Interviewer: What is the target?

Designer: It is bS20, a protein of the small ribosomal subunit in bacteria.

Interviewer: And where is the site?

Designer: It lies on a helical surface, which a nanobody is modeled to contact. All structures and binding effects here are computed estimates, with no experimental test behind them.

Interviewer: Here is the target sequence: MPHHKAYKKSMRKDARARQENRAYRSQMRSIVRKVRESRTQAEGQEVLRQAVSILDHLASKGVIHRNNASNHKSKLSQYVAKLPA

And here is the starting nanobody: QVQLQESGGGLVQAGGSLRLSCAASGSISSAIYVGWYRQAPGKEREQVAGIDVIGSTYYADSVKGRFTISRDNDTVYLQMNSLKPEDTAVYYCAADFPDPRRPGSFIRYWGQGTQVTVSS

Predicted structure:
Amino acid sequence: MPHHKAYKKSMRKDARARQENRAYRSQMRSIVRKVRESRTQAEGQEVLRQAVSILDHLASKGVIHRNNASNHKSKLSQYVAKLPA
Amino acid sequence: QVQLQESGGGLVQAGGSLRLSCAASGSISSAIYVGWYRQAPGKEREQVAGIDVIGSTYYADSVKGRFTISRDNDTVYLQMNSLKPEDTAVYYCAADFPDPRRPGSFIRYWGQGTQVTVSS
């Protein structure tokens, strides 16, 4: 029975990971949508600040890798930079 | 140092409702994430709900449809409806704030907890 305890812990971790992945995907979709709905640089910069904080938080929790967070921040920042003043 | 304070706990009959509040000594609006957690005697602490700065929410399966988390500028709430004896626990709020000394890092602060007791 040496793996019984590890097996049960792994099953609970896997179920928890699936639930966290749904929340992560929902949160990512929401911040991307909010940035894309911005119409001006002023509006977009405010939303971008929120998005950067959320991405950093997800990385700090280990939900996403820090490189993934950096890639998203870069793409969203470029989008906002192209918005009208 | 941020101090969190829960309120609204108490004794309620099964099927009843309670509303918990969580306030910070400064402002809860600076928190990127606020969660509600509970711990019954002899059990592990579990997260029951959470809300982030853009209003995205999380609920544990055991409380979905019965509990609602919300926030305003100063306070985070947990509305608990259709309470069951198994909801009996100490409820804690926890909030993640940006760490001003380490950009991109966060510090979690915990409240003292408030007892919720649901009698059958």
């Amino acid at each position: 029975m040496p793996h019984h305890k590890a097996y049960k812990k792994s099953m609970r971790k896997d179920a928890r990971a699936r639930q966290e992945n749904r929340a992560y995907r929902s949160q990512m979709r929401s911040i991307v949508r909010k940035v894309r709905e911005s119409r001006t640089q002023a509006e977009g910069q405010e939303v971008l600040r929120q998005a950067v904080s959320i991405l950093d938080h997800l990385a700090s929790k280990g939900v996403i890798h820090r490189n993934n967070a950096s890639n998203h921040k870069s793409k969203l920042s470029q989008y906002v930079a192209k918005l009208p003043a | 140092q941020v101090q969190l304070q829960e309120s609204g706990g108490g004794l309620v009959q099964a099927g009843g409702s309670l509303r918990l509040s969580c306030a910070a000594s400064g402002s809860i609006s600076s928190a990127i994430y606020v969660g509600w957690y509970r711990q019954a005697p002899g059990k592990e602490r579990e997260q029951v709900a959470g809300i982030d700065v853009i209003g995205s929410t999380y609920y544990a399966d055991s409380v979905k449809g019965r509990f609602t988390i919300s926030r305003d500028n100063d306070t985070v709430y947990l509305q608990m409806n259709s309470l069951k004896p198994e909801d009996t626990a100490v409820y804690y709020c926890a909030a993640d704030f940006p760490d001003p000394r380490r950009p991109g890092s966060f510090i979690r602060y915990w409240g003292q907890g408030t007892q919720v007791t649901v009698s059958s």

Numbering runs sequentially along each chain, without an antibody scheme. In the binder's CDR2 loop, Ser56 just grazes the target's Gln27 and Ser30. Should S56L be considered a downgrade from the starting design, our baseline?

Designer: Yes, a large predicted downgrade. The mutant has no reliable modeled placement on the target. Leucine may be too bulky and greasy for this polar spot, and it lacks serine's hydroxyl.

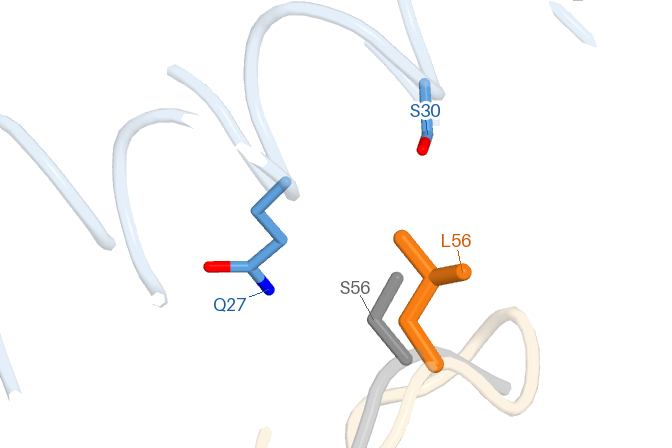
S56L is shown with the old side chain in gray, the new one in orange, and target residues Gln27 and Ser30 in blue. Dashes in these pictures mark polar contacts in a single prediction; some don't hold up in repeat predictions, and the text doesn't count them.

Interviewer: S56I replaces the same lightly touching serine. Which direction does binding move?

Designer: Sharply downward, by prediction, and again the bound arrangement is uncertain. Isoleucine branches differently from leucine but fares similarly, which suggests that a large hydrocarbon suits this position poorly. Serine stays.

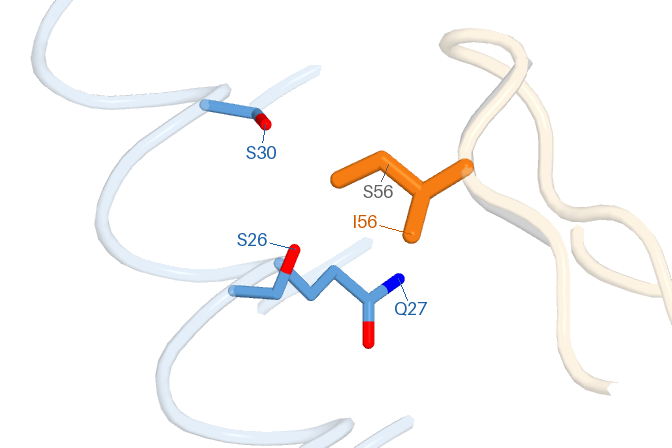
S56I is laid onto the baseline pose near target residues Ser26, Gln27 and Ser30.

Interviewer: In CDR3, Phe106 rests against the target's Asp56 and His57. True or false: F106W would outperform the baseline.

Designer: False, the two are predicted to roughly tie. Tryptophan keeps both contacts and also reaches the target's Ser60. Either aromatic side chain seems able to cover this patch, and the extra reach brings no clear benefit, so phenylalanine stays.

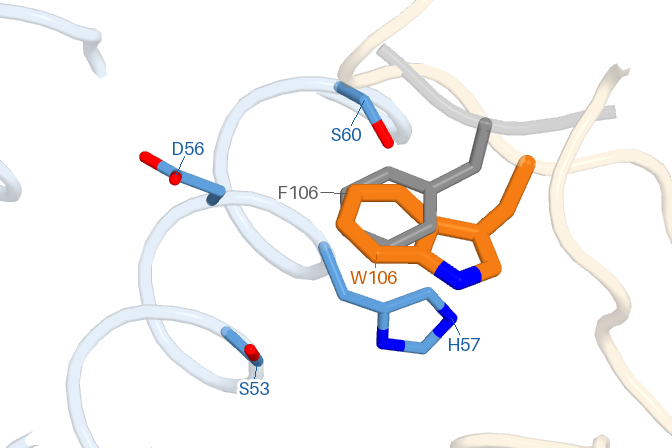
F106W is shown with target residues Ser53, Asp56, His57 and Ser60.

Interviewer: The binder's Ile54, in CDR2, nestles among the target's Ser30, Ile31, Gln50 and Ile54. Could I54Y weaken the interaction?

Designer: Yes, it is expected to weaken it greatly, and no convincing complex emerges. The binder's isoleucine meets two target isoleucines in what looks like a snug hydrophobic pocket. A long, rigid tyrosine probably cannot fit there.

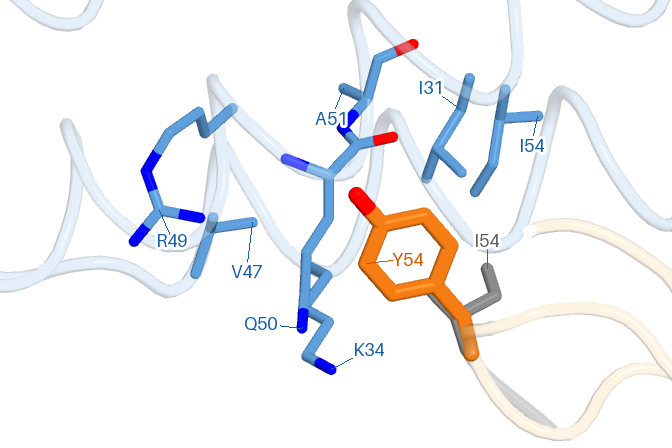
I54Y is overlaid on the baseline pose, with target residues including Ile31, Lys34, Gln50 and Ile54.

Interviewer: Return to the binder's Phe106, against the target's Asp56 and His57. True or false: F106L would boost affinity.

Designer: False; predicted affinity falls steeply, with no dependable pose to inspect. Leucine is still hydrophobic, but it lacks the broad, flat face that may let phenylalanine lie against the histidine.

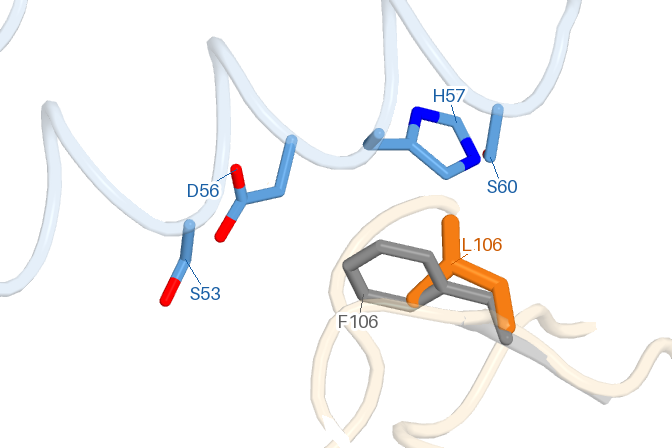
F106L is laid onto the baseline pose beside target residues Ser53, Asp56, His57 and Ser60.

Interviewer: Asp96 in CDR3 both touches the target's His57 and hydrogen bonds to it. How would you describe the impact of D96E?

Designer: Strongly negative, according to the prediction, and the binder's placement becomes doubtful. Glutamate keeps the charge but adds a methylene group. Hydrogen bonds are sensitive to distance and angle, so that extra length may carry the carboxylate out of position.

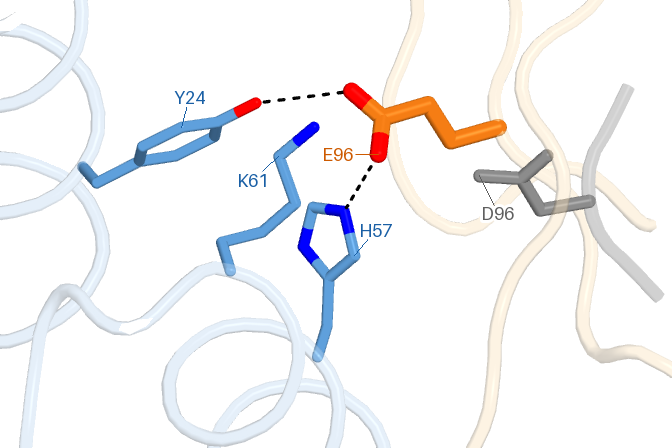
D96E is shown with target residues Tyr24, His57 and Lys61.

Interviewer: F106M puts methionine where the binder's ring meets the target's Asp56 and His57. Should we consider that mutant a downgrade?

Designer: Yes, a severe downgrade is predicted, without a trustworthy bound structure. Methionine is flexible and can adapt to many hydrophobic spaces, yet it does not substitute here. Together with leucine and tryptophan, it points to a need for an aromatic ring.

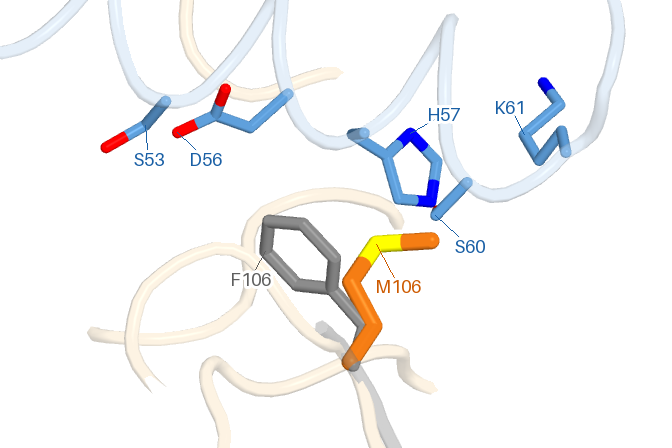
F106M is overlaid on the baseline pose, with target residues including Asp56, His57 and Ser60.

Interviewer: Val53 in CDR2 leans on the target's Ile54. Which way does binding move with V53Y?

Designer: Far downward in the prediction, which leaves the docking unresolved. Valine makes a compact hydrophobic contact, and tyrosine may crowd the loop away from the helix. The starting design remains the baseline.

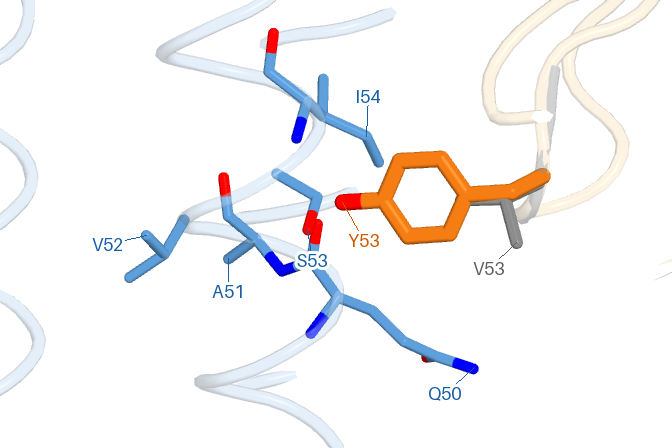
V53Y is laid onto the baseline pose near target residues Gln50 through Ile54.

Interviewer: In CDR1, Ile32 sits against the target's Ser53, Ile54 and His57. True or false: the I32Y mutant would bind better than the baseline.

Designer: False, it is expected to underperform badly. Its contacts cannot be read with confidence, but the likely problem is size, since this position already lies close to three target residues.

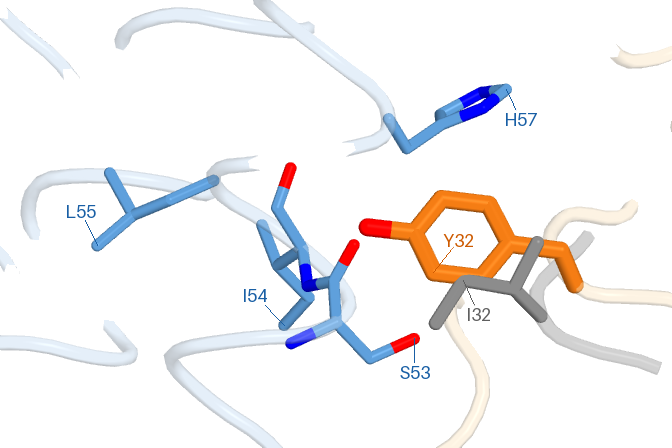
I32Y is shown with target residues Ser53, Ile54, Leu55 and His57.

Interviewer: I32N puts asparagine in place of that isoleucine, facing the same three residues. Could it weaken the interaction?

Designer: Yes, modeled binding is much weaker, and no clear pose appears. Excess bulk is an unlikely cause this time. A polar amide probably makes a poor partner for the target's Ile54, because burying it means giving up hydrogen bonds to water.

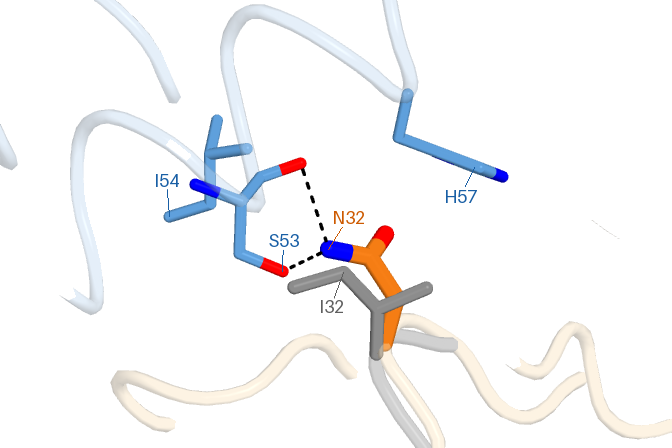
I32N is shown with target residues Ser53, Ile54 and His57.

Interviewer: I32V shortens that same side chain, against the target's Ser53, Ile54 and His57, by one carbon. True or false: it would boost affinity.

Designer: True, predicted affinity rises greatly, and this mutant becomes the baseline. Valine keeps all three contacts. In CDR2, Asp52 now touches the target's Ile54, and Val53 reaches the target's Gln50. A smaller side chain that remains hydrophobic may let the neighboring loop settle closer.

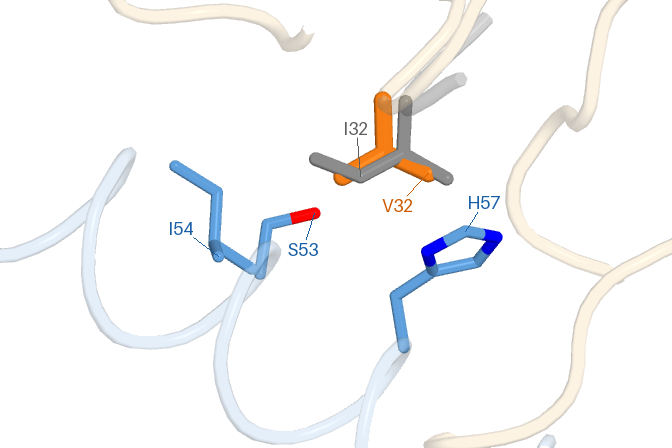
I32V is shown with target residues Ser53, Ile54 and His57.

Interviewer: With Val32 in place, take the binder's Asp96 and its hydrogen bond to the target's His57. How would you describe the impact of D96N?

Designer: Most likely very negative, as computed, with no well-defined complex. Asparagine has nearly the same shape but no charge. Since glutamate keeps the charge and also fares poorly, the histidine seems to need a partner that is both short and negative.

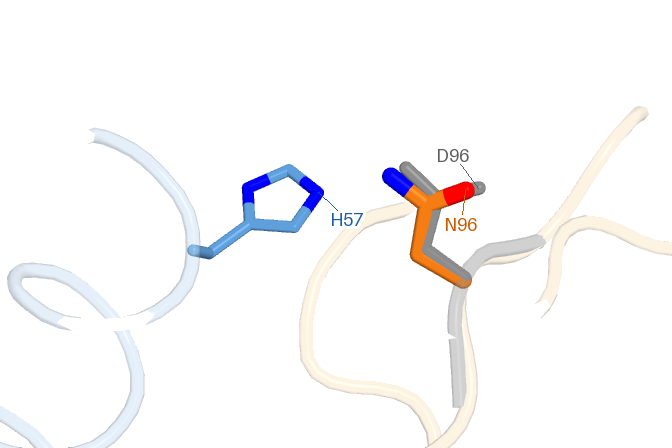
D96N is overlaid on the baseline pose beside target residue His57.

Interviewer: In this baseline, the binder's Phe106 contacts the target's Ser60 as well as Asp56 and His57. Is F106L a downgrade in this setting?

Designer: Yes, once more a large predicted downgrade, and the pose is unreliable. The gain from Val32 apparently cannot make up for losing the aromatic ring, so Phe106 stays.

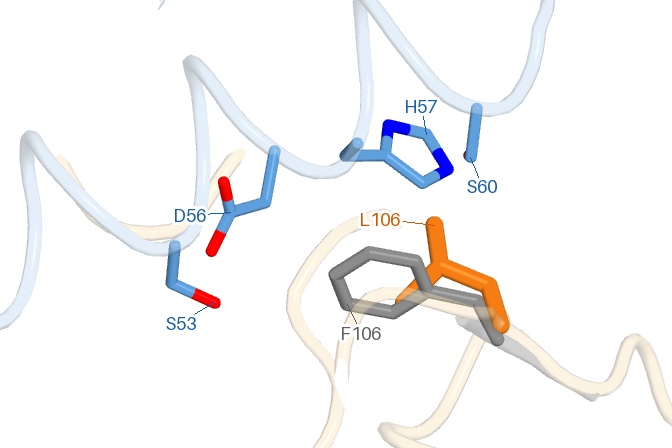
F106L is laid onto the Val32 baseline's pose with target residues Ser53, Asp56, His57 and Ser60.

Interviewer: Gly104 in CDR3 only brushes the target's Asp56 and Ser60. Which direction does binding move with G104Q?

Designer: Upward, in the prediction. Glutamine lies against the target's Asp56, where glycine has no side chain to offer. It plausibly adds contact surface while remaining polar enough for a charged neighbor. The edit joins I32V in the baseline.

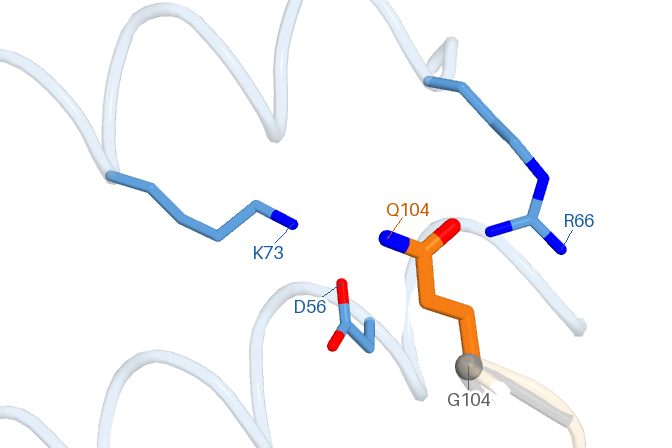
G104Q is shown with target residues Asp56, Arg66 and Lys73.

Interviewer: The binder's Ser56 now rests against the target's Gln27. True or false: S56T would outperform the baseline.

Designer: True, it is predicted to bind better, and it is carried forward. Threonine contacts the target's Ser26, Gln27 and Ser30, and hydrogen bonds to Ser30. Unlike leucine or isoleucine, it keeps the hydroxyl and adds just one methyl group, which may fill a small gap and help orient that bond.

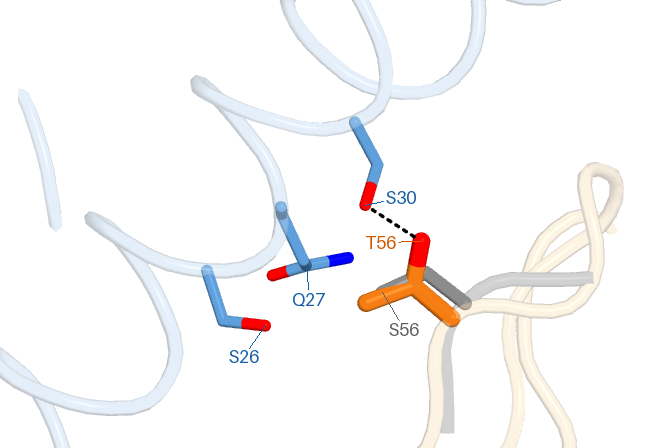
S56T is shown with target residues Ser26, Gln27 and Ser30.

Interviewer: Next door in CDR2, Gly55 makes no lasting contact with the target. How would you describe the impact of G55N?

Designer: Negligible, by prediction. Asparagine finds no consistent partner either, which may explain the tie. The backbone of the binder's Gln104 gains a hydrogen bond to the target's Arg66, but with no evident benefit, so glycine stays.

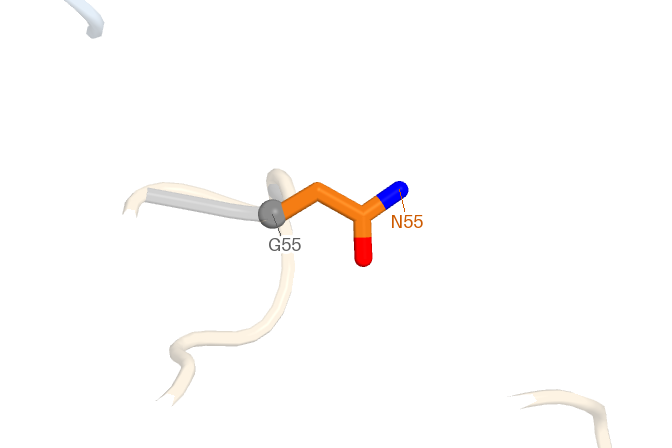
G55N is shown with no target residue close enough to be drawn.

Interviewer: Which design comes out best overall?

Designer: The one carrying I32V, G104Q and S56T, which has a confidently modeled interface and is predicted to bind far better than the start. Its sequence is: QVQLQESGGGLVQAGGSLRLSCAASGSISSAVYVGWYRQAPGKEREQVAGIDVIGTTYYADSVKGRFTISRDNDTVYLQMNSLKPEDTAVYYCAADFPDPRRPQSFIRYWGQGTQVTVSS

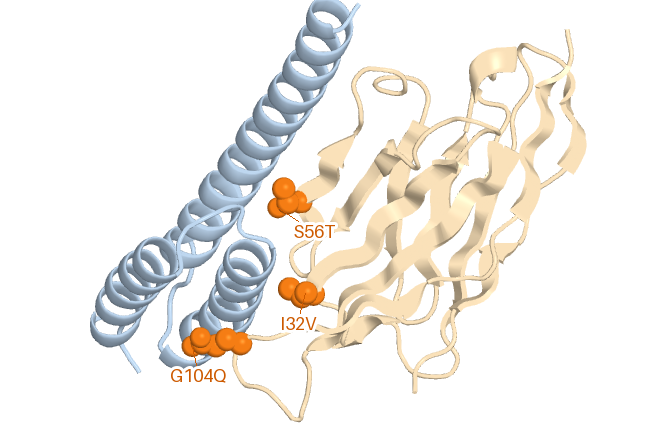
The final complex shows the target in pale blue and the binder in pale orange, with side chains that differ from the start as orange spheres.

Interviewer: So what does this target want from a binder?

Designer: The predictions favor compact hydrophobic side chains around the target's Ile54, supplied by the binder's Val32, Val53 and Ile54. At the target's His57, they favor aspartate at binder position 96 and an aromatic ring at 106. Modest polar additions also help: threonine at binder position 56 and glutamine at 104.

Other modeled contacts come from unedited positions, so their importance is unknown. The binder's Tyr33 touches the target's His57, while its Asp52 and Tyr58 hydrogen bond to the target's Gln27 and Gln19, respectively. In the framework, Glu44 and Asp61 form salt bridges with the target's Arg16 and Arg22, though the binder's Lys64 puts a like charge near the latter.

On the binder, the predictions argue against tyrosine at 32, 53 or 54, asparagine at 32, large hydrocarbons at 56, nonaromatic replacements at 106, and changes of length or charge at 96. They favor small adjustments that preserve each contact's chemistry, and an added side chain where there is both room and a partner within reach.